The target is a DUF861 domain-containing protein from Eubacteriales, or possibly one domain of it.

Target sequence: MGEKAMKKLICLSDVKGLHSENKKDVYIEEGTIITPAARDYVKLNNMVFVERKEECKMMDKLDVAGLSKEDLYKILKVLVDRGLLDVETKPYQAEKSGNGFKLVRGNTAKLEALFPDTNGDKVKYVELIHAEDSPMQSGYFTIDRSCFKTTTEIFETYYIVEGVLDIKVNGNKFRAYKGDVLSIPKGSEIECSSEGFVNIFYTCGDK

Starting nanobody, numbered sequentially along the chain: DVQLVESGGGLVQPGGSLRLSCAASESILSLPSVAWYRQGPGEQRELVAVIINRFGPRYADSVKGRFTISRDNAKNMVYLLMSNLRPEDTAVYYCNRRNKSPWGQGTQVTVSS

Here is the predicted structure of the unmutated complex.
Amino acid sequence: MGEKAMKKLICLSDVKGLHSENKKDVYIEEGTIITPAARDYVKLNNMVFVERKEECKMMDKLDVAGLSKEDLYKILKVLVDRGLLDVETKPYQAEKSGNGFKLVRGNTAKLEALFPDTNGDKVKYVELIHAEDSPMQSGYFTIDRSCFKTTTEIFETYYIVEGVLDIKVNGNKFRAYKGDVLSIPKGSEIECSSEGFVNIFYTCGDK
Amino acid sequence: DVQLVESGGGLVQPGGSLRLSCAASESILSLPSVAWYRQGPGEQRELVAVIINRFGPRYADSVKGRFTISRDNAKNMVYLLMSNLRPEDTAVYYCNRRNKSPWGQGTQVTVSS
């Protein structure tokens, strides 16, 4: 009860005890010896051995011998896609303080496609400042020889970081260049495009 | 974290319509996106539709023109209006913040005669 020591040896009686309590998970530590009888019993009764480690230490100590980096990425992607692994991997690195300050290292930001499609890398975005951080959200989006249409549901400001943006606003066409700033009212029908590449910093908020 | 709760599932005939609801514990404008997923028996969970705060709705090809995702900011709700339903749309439907744990219980949609 108040004892925290894990057994170094798991015998049949240990797993039978857990099974009789309707416990399907047999928690073990690194180096735990499991008898063949205990192992067989766990298999036959749909139980599972679970190695108890801190998540941070587990990630630091992951042994990838025999696995390529590419193999590891595939495994992690499958696990996350299936909801079998809840890994809090932010698409950026940031520093926070207790008063709500947040600094995002922009050169660490990884953009993702708006939606999987046959040409899925053409419009990408990353949100860096979330609603839980600030009443105004911020991030980047990029367009690579493509377009998208939307109707704004919130006031938005764009800053053109690089490249050229073609934008149609309620049927009227404009072209914006590096350094330009756009104010886009709530409820605007917009079509954003680029004949090449454009990187846009955006900010938006509920008010 | 914001909690999302699904409702509105049921039994419907082929060609019928059904509206699913996703209630948020906080303002839905505070979320970068809200998505509907579905999972049929023995299948992987698949993305069906997403409403992205600034980019509007996007849909899987299998449901384009039949499903509409929308939100009601005053009620703090996200909806999935499903029309012209087919037997292959039978699944448990989940709303989620882009494949993040924890998942809700989901809401069952069954399309059969």
């Amino acid at each position: 009860m108040g004892e925290k020591a894990m057994k170094k040896l798991i015998c049949l009686s240990d797993v039978k005890g857990l099974h009789s309590e309707n416990k399907k998970d047999v928690y073990i530590e690194e180096g735990t010896i499991i008898t063949p009888a205990a192992r067989d019993y766990v298999k036959l009764n749909n139980m599972v051995f679970v190695e108890r480690k801190e998540e941070c230490k587990m990630m630091d100590k992951l042994d990838v011998a025999g696995l390529s980096k590419e193999d590891l990425y595939k495994i992690l992607k499958v696990l996350v896609d299936r909801g079998l692994l809840d890994v809090e991997t932010k698409p950026y690195q940031a520093e926070k303080s207790g008063n709500g300050f947040k600094l995002v290292r922009g050169n660490t930001a990884k953009l993702e496609a708006l939606f999987p499609d046959t040409n899925g890398d053409k419009v990408k975005y990353v949100e860096l400042i979330h609603a839980e951080d600030s009443p105004m959200q911020s991030g980047y989006f990029t367009i690579d020889r493509s377009c998208f249409k939307t109707t704004t549901e919130i006031f938005e400001t764009y800053y053109i970081v690089e490249g050229v943006l073609d934008i149609k606003v309620n049927g009227n066409k404009f072209r914006a260049y590096k350094g330009d700033v756009l104010s886009i009212p709530k409820g605007s029908e917009i079509e954003c495009s680029s004949e090449g590449f454009v990187n846009i910093f955006y900010t938006c908020g509920d008010k | 974290d914001v909690q999302l709760v699904e409702s509105g599932g049921g039994l419907v005939q082929p060609g019928g319509s059904l509206r699913l609801s996703c209630a948020a514990s906080e303002s839905i404008l505070s979320l970068p996106s809200v998505a509907w997923y579905r999972q049929g028996p023995g299948e992987q969970r698949e993305l069906v539709a997403v409403i992205i705060n600034r980019f509007g709705p996007r849909y899987a090809d299998s449901v384009k023109g039949r499903f509409t995702i929308s939100r009601d900011n005053a009620k703090n709700m996200v909806y999935l209006l499903m029309s012209n339903l087919r037997p292959e749309d039978t699944a448990v439907y989940y709303c989620n913040r882009r494949n993040k744990s924890p998942w809700g219980q989901g809401t069952q949609v069954t399309v059969s005669s």

All structures and outcomes here are computed predictions, and none rests on a binding measurement.

## Trial 1

What does Leu31Gly do in the binder's CDR1?

Prediction: It ties with the starting design by the score and is not kept. Leucine has no stable target contact, and glycine only grazes target His130. The binder repositions, and its Pro32 leaves target Glu127.

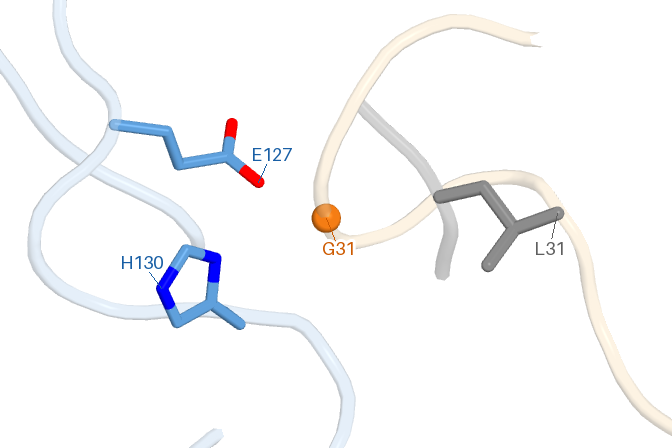
Leu31Gly near target Glu127 and His130, with the old binder overlaid on the new pose, the old side chain gray, the new residue orange and target residues blue. The close-ups each come from a single predicted structure, whose polar contacts are dashed; the text goes by what most predictions agree on, which may be fewer bonds.

## Trial 2

How does Asn99Leu in CDR3 fare?

Prediction: The score is essentially unchanged, so Asn99 stays. Asparagine has no consistent partner, and leucine merely brushes target Glu88 and Thr89. A new salt bridge from binder Arg97 to target Glu132 brings no net gain.

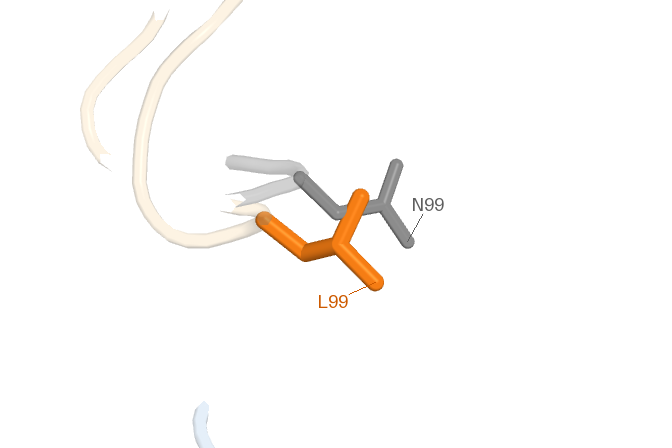
Asn99Leu, with the old binder overlaid on the new pose and no target residue near enough to draw.

## Trial 3

What follows from Pro32Asp in CDR1?

Prediction: This variant is superior by the score and becomes the working design. Proline rests against target Glu127. Aspartate keeps that contact, despite the like charges, and adds a hydrogen bond to target Tyr125 that proline's side chain cannot make. That bond may explain the gain, although the binder also moves and its Arg54 and Arg97 change contacts.

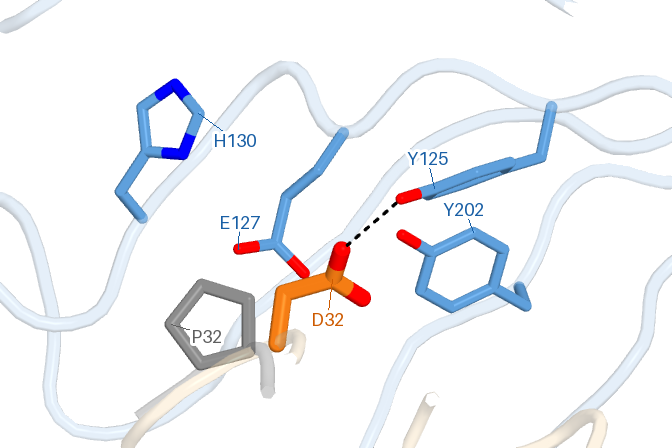
Pro32Asp with target Tyr125, Glu127, His130 and Tyr202.

## Trial 4

What is the effect of Arg58Gln in CDR2?

Prediction: It is level with the working design by the score and is set aside. Arginine lies against target Leu114 and Phe115 and forms a salt bridge with Asp121. Glutamine keeps only the packing, which suggests that the salt bridge is dispensable.

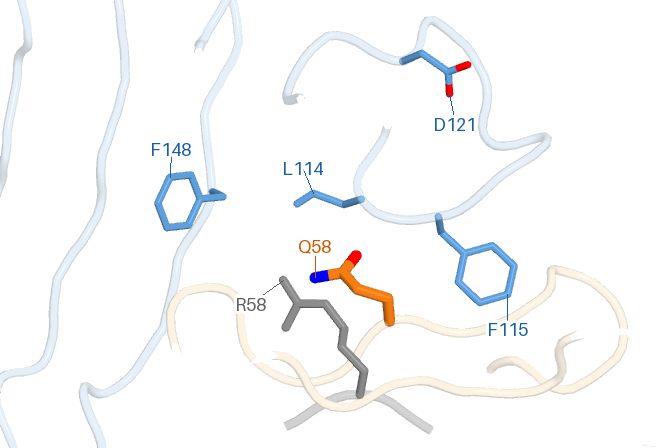
Arg58Gln with target Leu114, Phe115, Asp121 and Phe148.

## Trial 5

How does Phe55Ala in CDR2 compare?

Prediction: Alanine is far inferior by the score, and Phe55 stays. The phenyl ring sits in a hydrophobic pocket of target Leu114, Val123, Tyr125, Phe141 and Phe148. With alanine, the binder cannot be placed reliably, probably because a methyl group leaves that pocket unfilled.

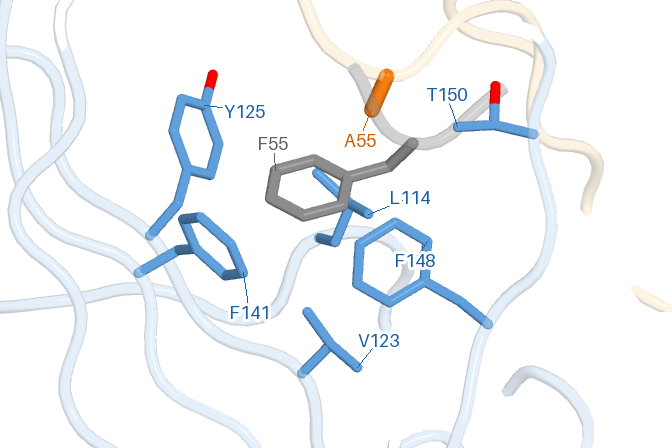
Phe55Ala with target Leu114, Val123, Tyr125, Phe141 and Phe148.

## Trial 6

What happens with Ser101Thr in CDR3?

Prediction: The two designs are comparable by the score, and serine is retained. Serine hydrogen-bonds to target Asp86, whereas threonine finds no lasting partner as the binder resettles. The bond appears to contribute little.

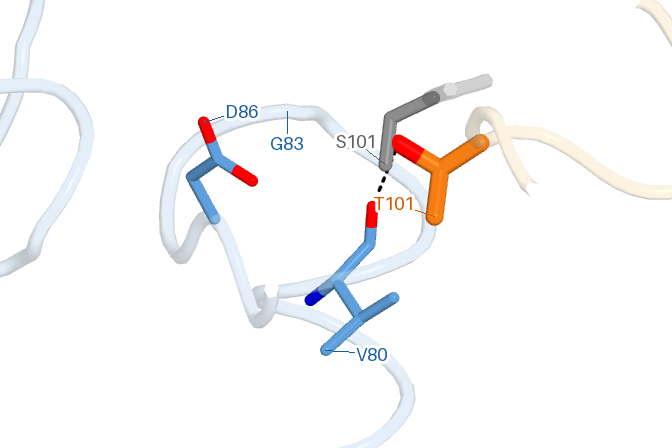
Ser101Thr with target Val80, Gly83 and Asp86.

## Trial 7

What does Phe55Trp do in CDR2?

Prediction: By the score it is inferior, so it is dropped. Tryptophan still meets target Leu114, Phe141 and Phe148 but misses Val123 and Tyr125. The binder moves, and hydrogen bonds from its Arg54 to target Tyr202 and its Asn73 to target Glu153 give way to other polar contacts. The larger ring seems to fit the pocket less well.

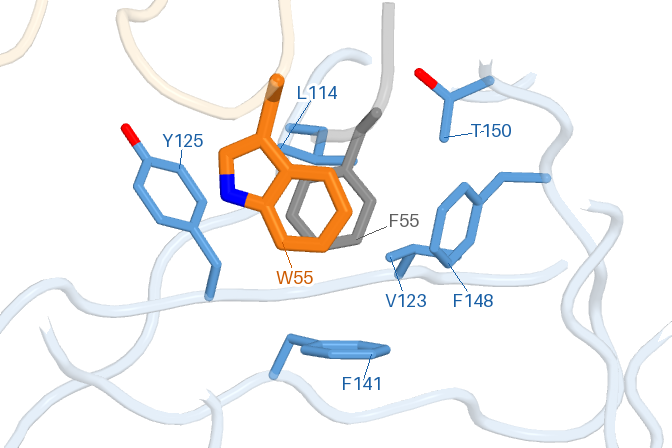
Phe55Trp with target Leu114, Val123, Tyr125, Phe141 and Phe148.

## Trial 8

How does Arg58Tyr in CDR2 fare?

Prediction: Tyrosine is inferior by the score and is not kept. Arginine's contacts with target Leu114, Phe115 and Asp121 are replaced by an arrangement too uncertain to interpret. Since glutamine is tolerated, lost charge is an unlikely explanation. A rigid ring may suit this spot less than a flexible chain.

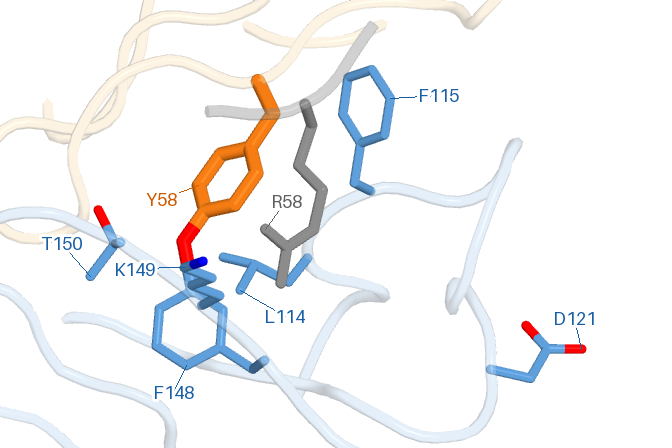
Arg58Tyr with target Leu114, Phe115, Asp121 and Phe148.

## Trial 9

What follows from Ser101Asn in CDR3?

Prediction: The score scarcely differs, leaving the working design as it is. Asparagine trades serine's hydrogen bond to target Asp86 for glancing contacts with Gly83, Leu85, Asp86 and Glu88. As with threonine, losing that bond has no evident cost.

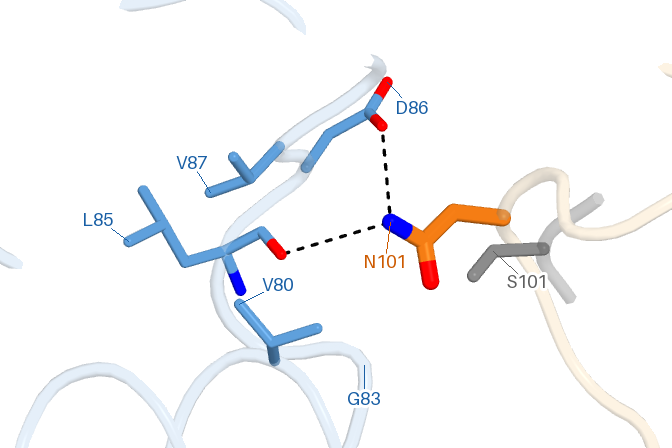
Ser101Asn with target Gly83, Leu85, Asp86 and Val87.

## Trial 10

What is the effect of Arg98Trp in CDR3?

Prediction: The result is inferior by the score, and Arg98 remains. Arginine hydrogen-bonds to target Tyr125 and to the backbone of Ala113 and Leu114. Tryptophan only leans on Leu114, and in the altered pose binder Asp32 also loses its bond to target Tyr125. The site seems to favor a long side chain that can donate several hydrogen bonds.

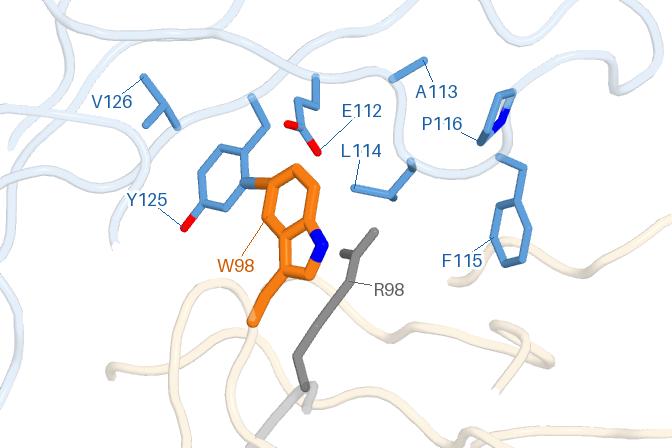
Arg98Trp with target Ala113, Leu114, Phe115 and Tyr125.

## Trial 11

How does Lys100Arg in CDR3 compare?

Prediction: Arginine is superior by the score and joins Asp32 in the working design. Lysine touches target Glu88, while arginine also forms a salt bridge with it, plausibly because its broad guanidinium group pairs well with a carboxylate. The binder adjusts too, bringing its Arg54 against target Phe141, which may contribute.

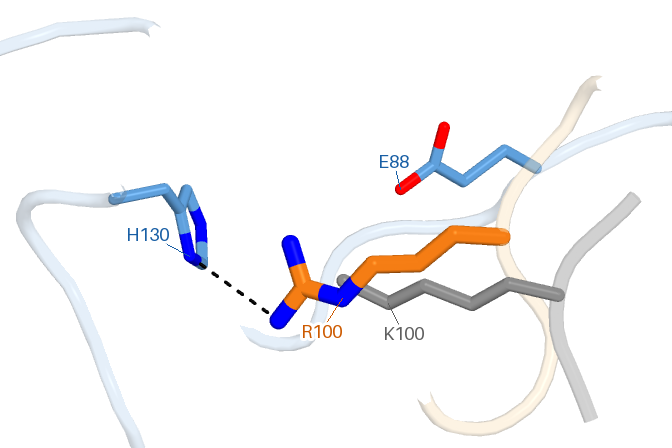
Lys100Arg with target Glu88 and His130.

## Trial 12

What does Phe55Trp in CDR2 do with Arg100 now present?

Prediction: It is again inferior by the score, and Phe55 stays. Tryptophan gives up target Val123 and Tyr125 while reaching Phe115, Thr150, Thr152 and Glu156, with hydrogen bonds to Thr150 and Glu156. The displaced binder's Leu47 and Val50 come away from target Phe115. The added contacts apparently cannot make up for the changed seating.

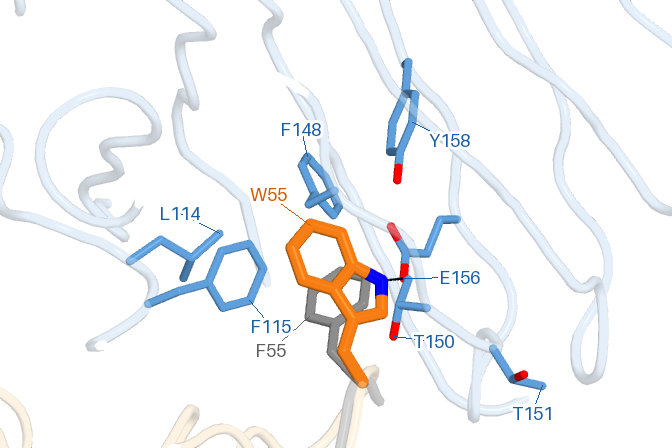
Phe55Trp with target Leu114, Phe115, Phe148, Thr150 and Glu156, the old binder overlaid on the new pose.

## Trial 13

What happens with Phe55Ile in CDR2?

Prediction: The score marks it far inferior, and it is discarded. Of phenylalanine's pocket partners, isoleucine keeps only target Leu114, although its backbone hydrogen-bonds to target Thr150. The binder moves, and its Arg100 loses its packing against target Glu88. Hydrophobicity alone seems insufficient without the size and flat shape of a phenyl ring.

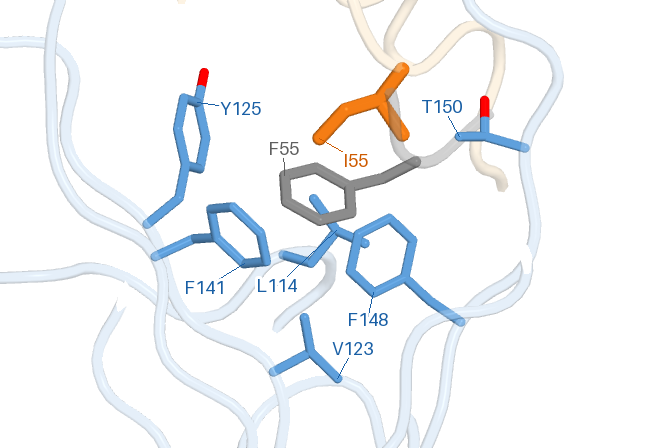
Phe55Ile with target Leu114, Tyr125, Phe141, Phe148 and Thr150.

## Trial 14

How does Asp32Arg in CDR1 fare?

Prediction: Arginine is inferior by the score, so Asp32 is retained. The substitution removes the like-charge pairing with target Glu127 and adds salt bridges to Glu88 and Glu132 and a hydrogen bond to His130. However, it loses the bond to target Tyr125, nears positively charged Lys90 and repositions the binder. Both proline and arginine lack the Tyr125 bond, which supports its importance without proving it.

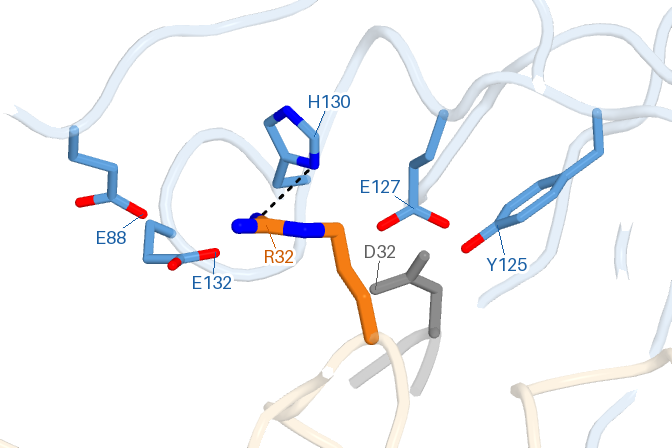
Asp32Arg with target Glu88, Tyr125, Glu127, His130 and Glu132.

## Trial 15

What follows from Leu29Tyr in CDR1?

Prediction: Neither design leads by the score, and Leu29 stays. Leucine rests on target Glu153, and tyrosine extends that contact to Ile154. This loop seems to accept the larger side chain without rewarding it.

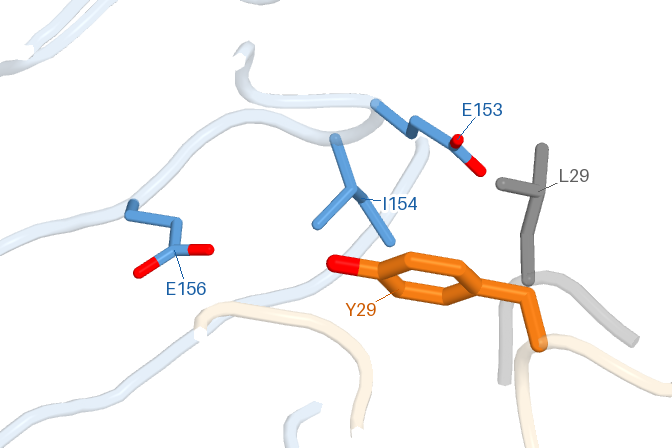
Leu29Tyr with target Glu153, Ile154 and Glu156.

## Trial 16

What is the effect of Asn53Arg in CDR2?

Prediction: It is far superior by the score and enters the working design. Asparagine only skims target Thr150, whereas arginine reaches a salt bridge with Glu127 and lies against Cys204. Binder Arg54 also gains contact with target Phe148. The new positive charge probably suits acidic Glu127 and may offset its closeness to binder Asp32.

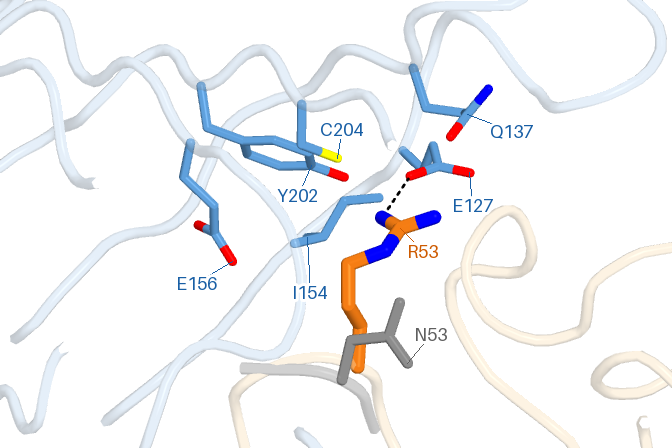
Asn53Arg with target Glu127, Glu156, Tyr202 and Cys204.

## What the predictions favor

The best design is Pro32Asp + Asn53Arg + Lys100Arg. It is far superior to the starting nanobody by the score, and its interface is modelled with confidence.

Final sequence: DVQLVESGGGLVQPGGSLRLSCAASESILSLDSVAWYRQGPGEQRELVAVIIRRFGPRYADSVKGRFTISRDNAKNMVYLLMSNLRPEDTAVYYCNRRNRSPWGQGTQVTVSS

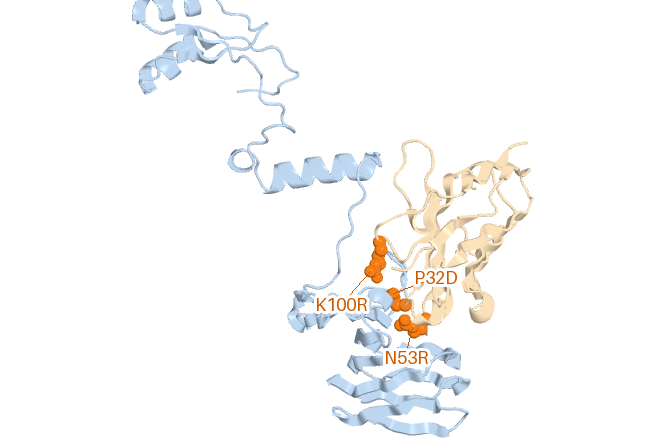
The whole final complex, with the target pale blue, the binder pale orange and side chains that differ from the start as orange spheres.

The predictions favor phenylalanine at binder position 55, filling the pocket of target Leu114, Val123, Tyr125, Phe141 and Phe148. Around it they favor polar side chains that reach specific partners: Asp32 to target Tyr125, Arg53 to target Glu127, Arg98 to the backbone of target Ala113 and Leu114, and Arg100 to target Glu88.

Binder Arg54 pairs with target Glu156 amid aromatic residues, and binder Leu47, Val50 and Ala60 cover target Phe115, though no substitution tests these positions. Position 58 accepts the flexible arginine or glutamine, while positions 29, 31, 99 and 101 are indifferent to the substitutions tried.

The predictions argue against alanine, isoleucine or tryptophan at 55, tyrosine at 58, tryptophan at 98 and arginine at 32. Although the target surface offers many acidic partners, added positive charge or extra contacts appear to help only when the pocket packing and the nearby hydrogen bonds to Tyr125 are not traded away for them.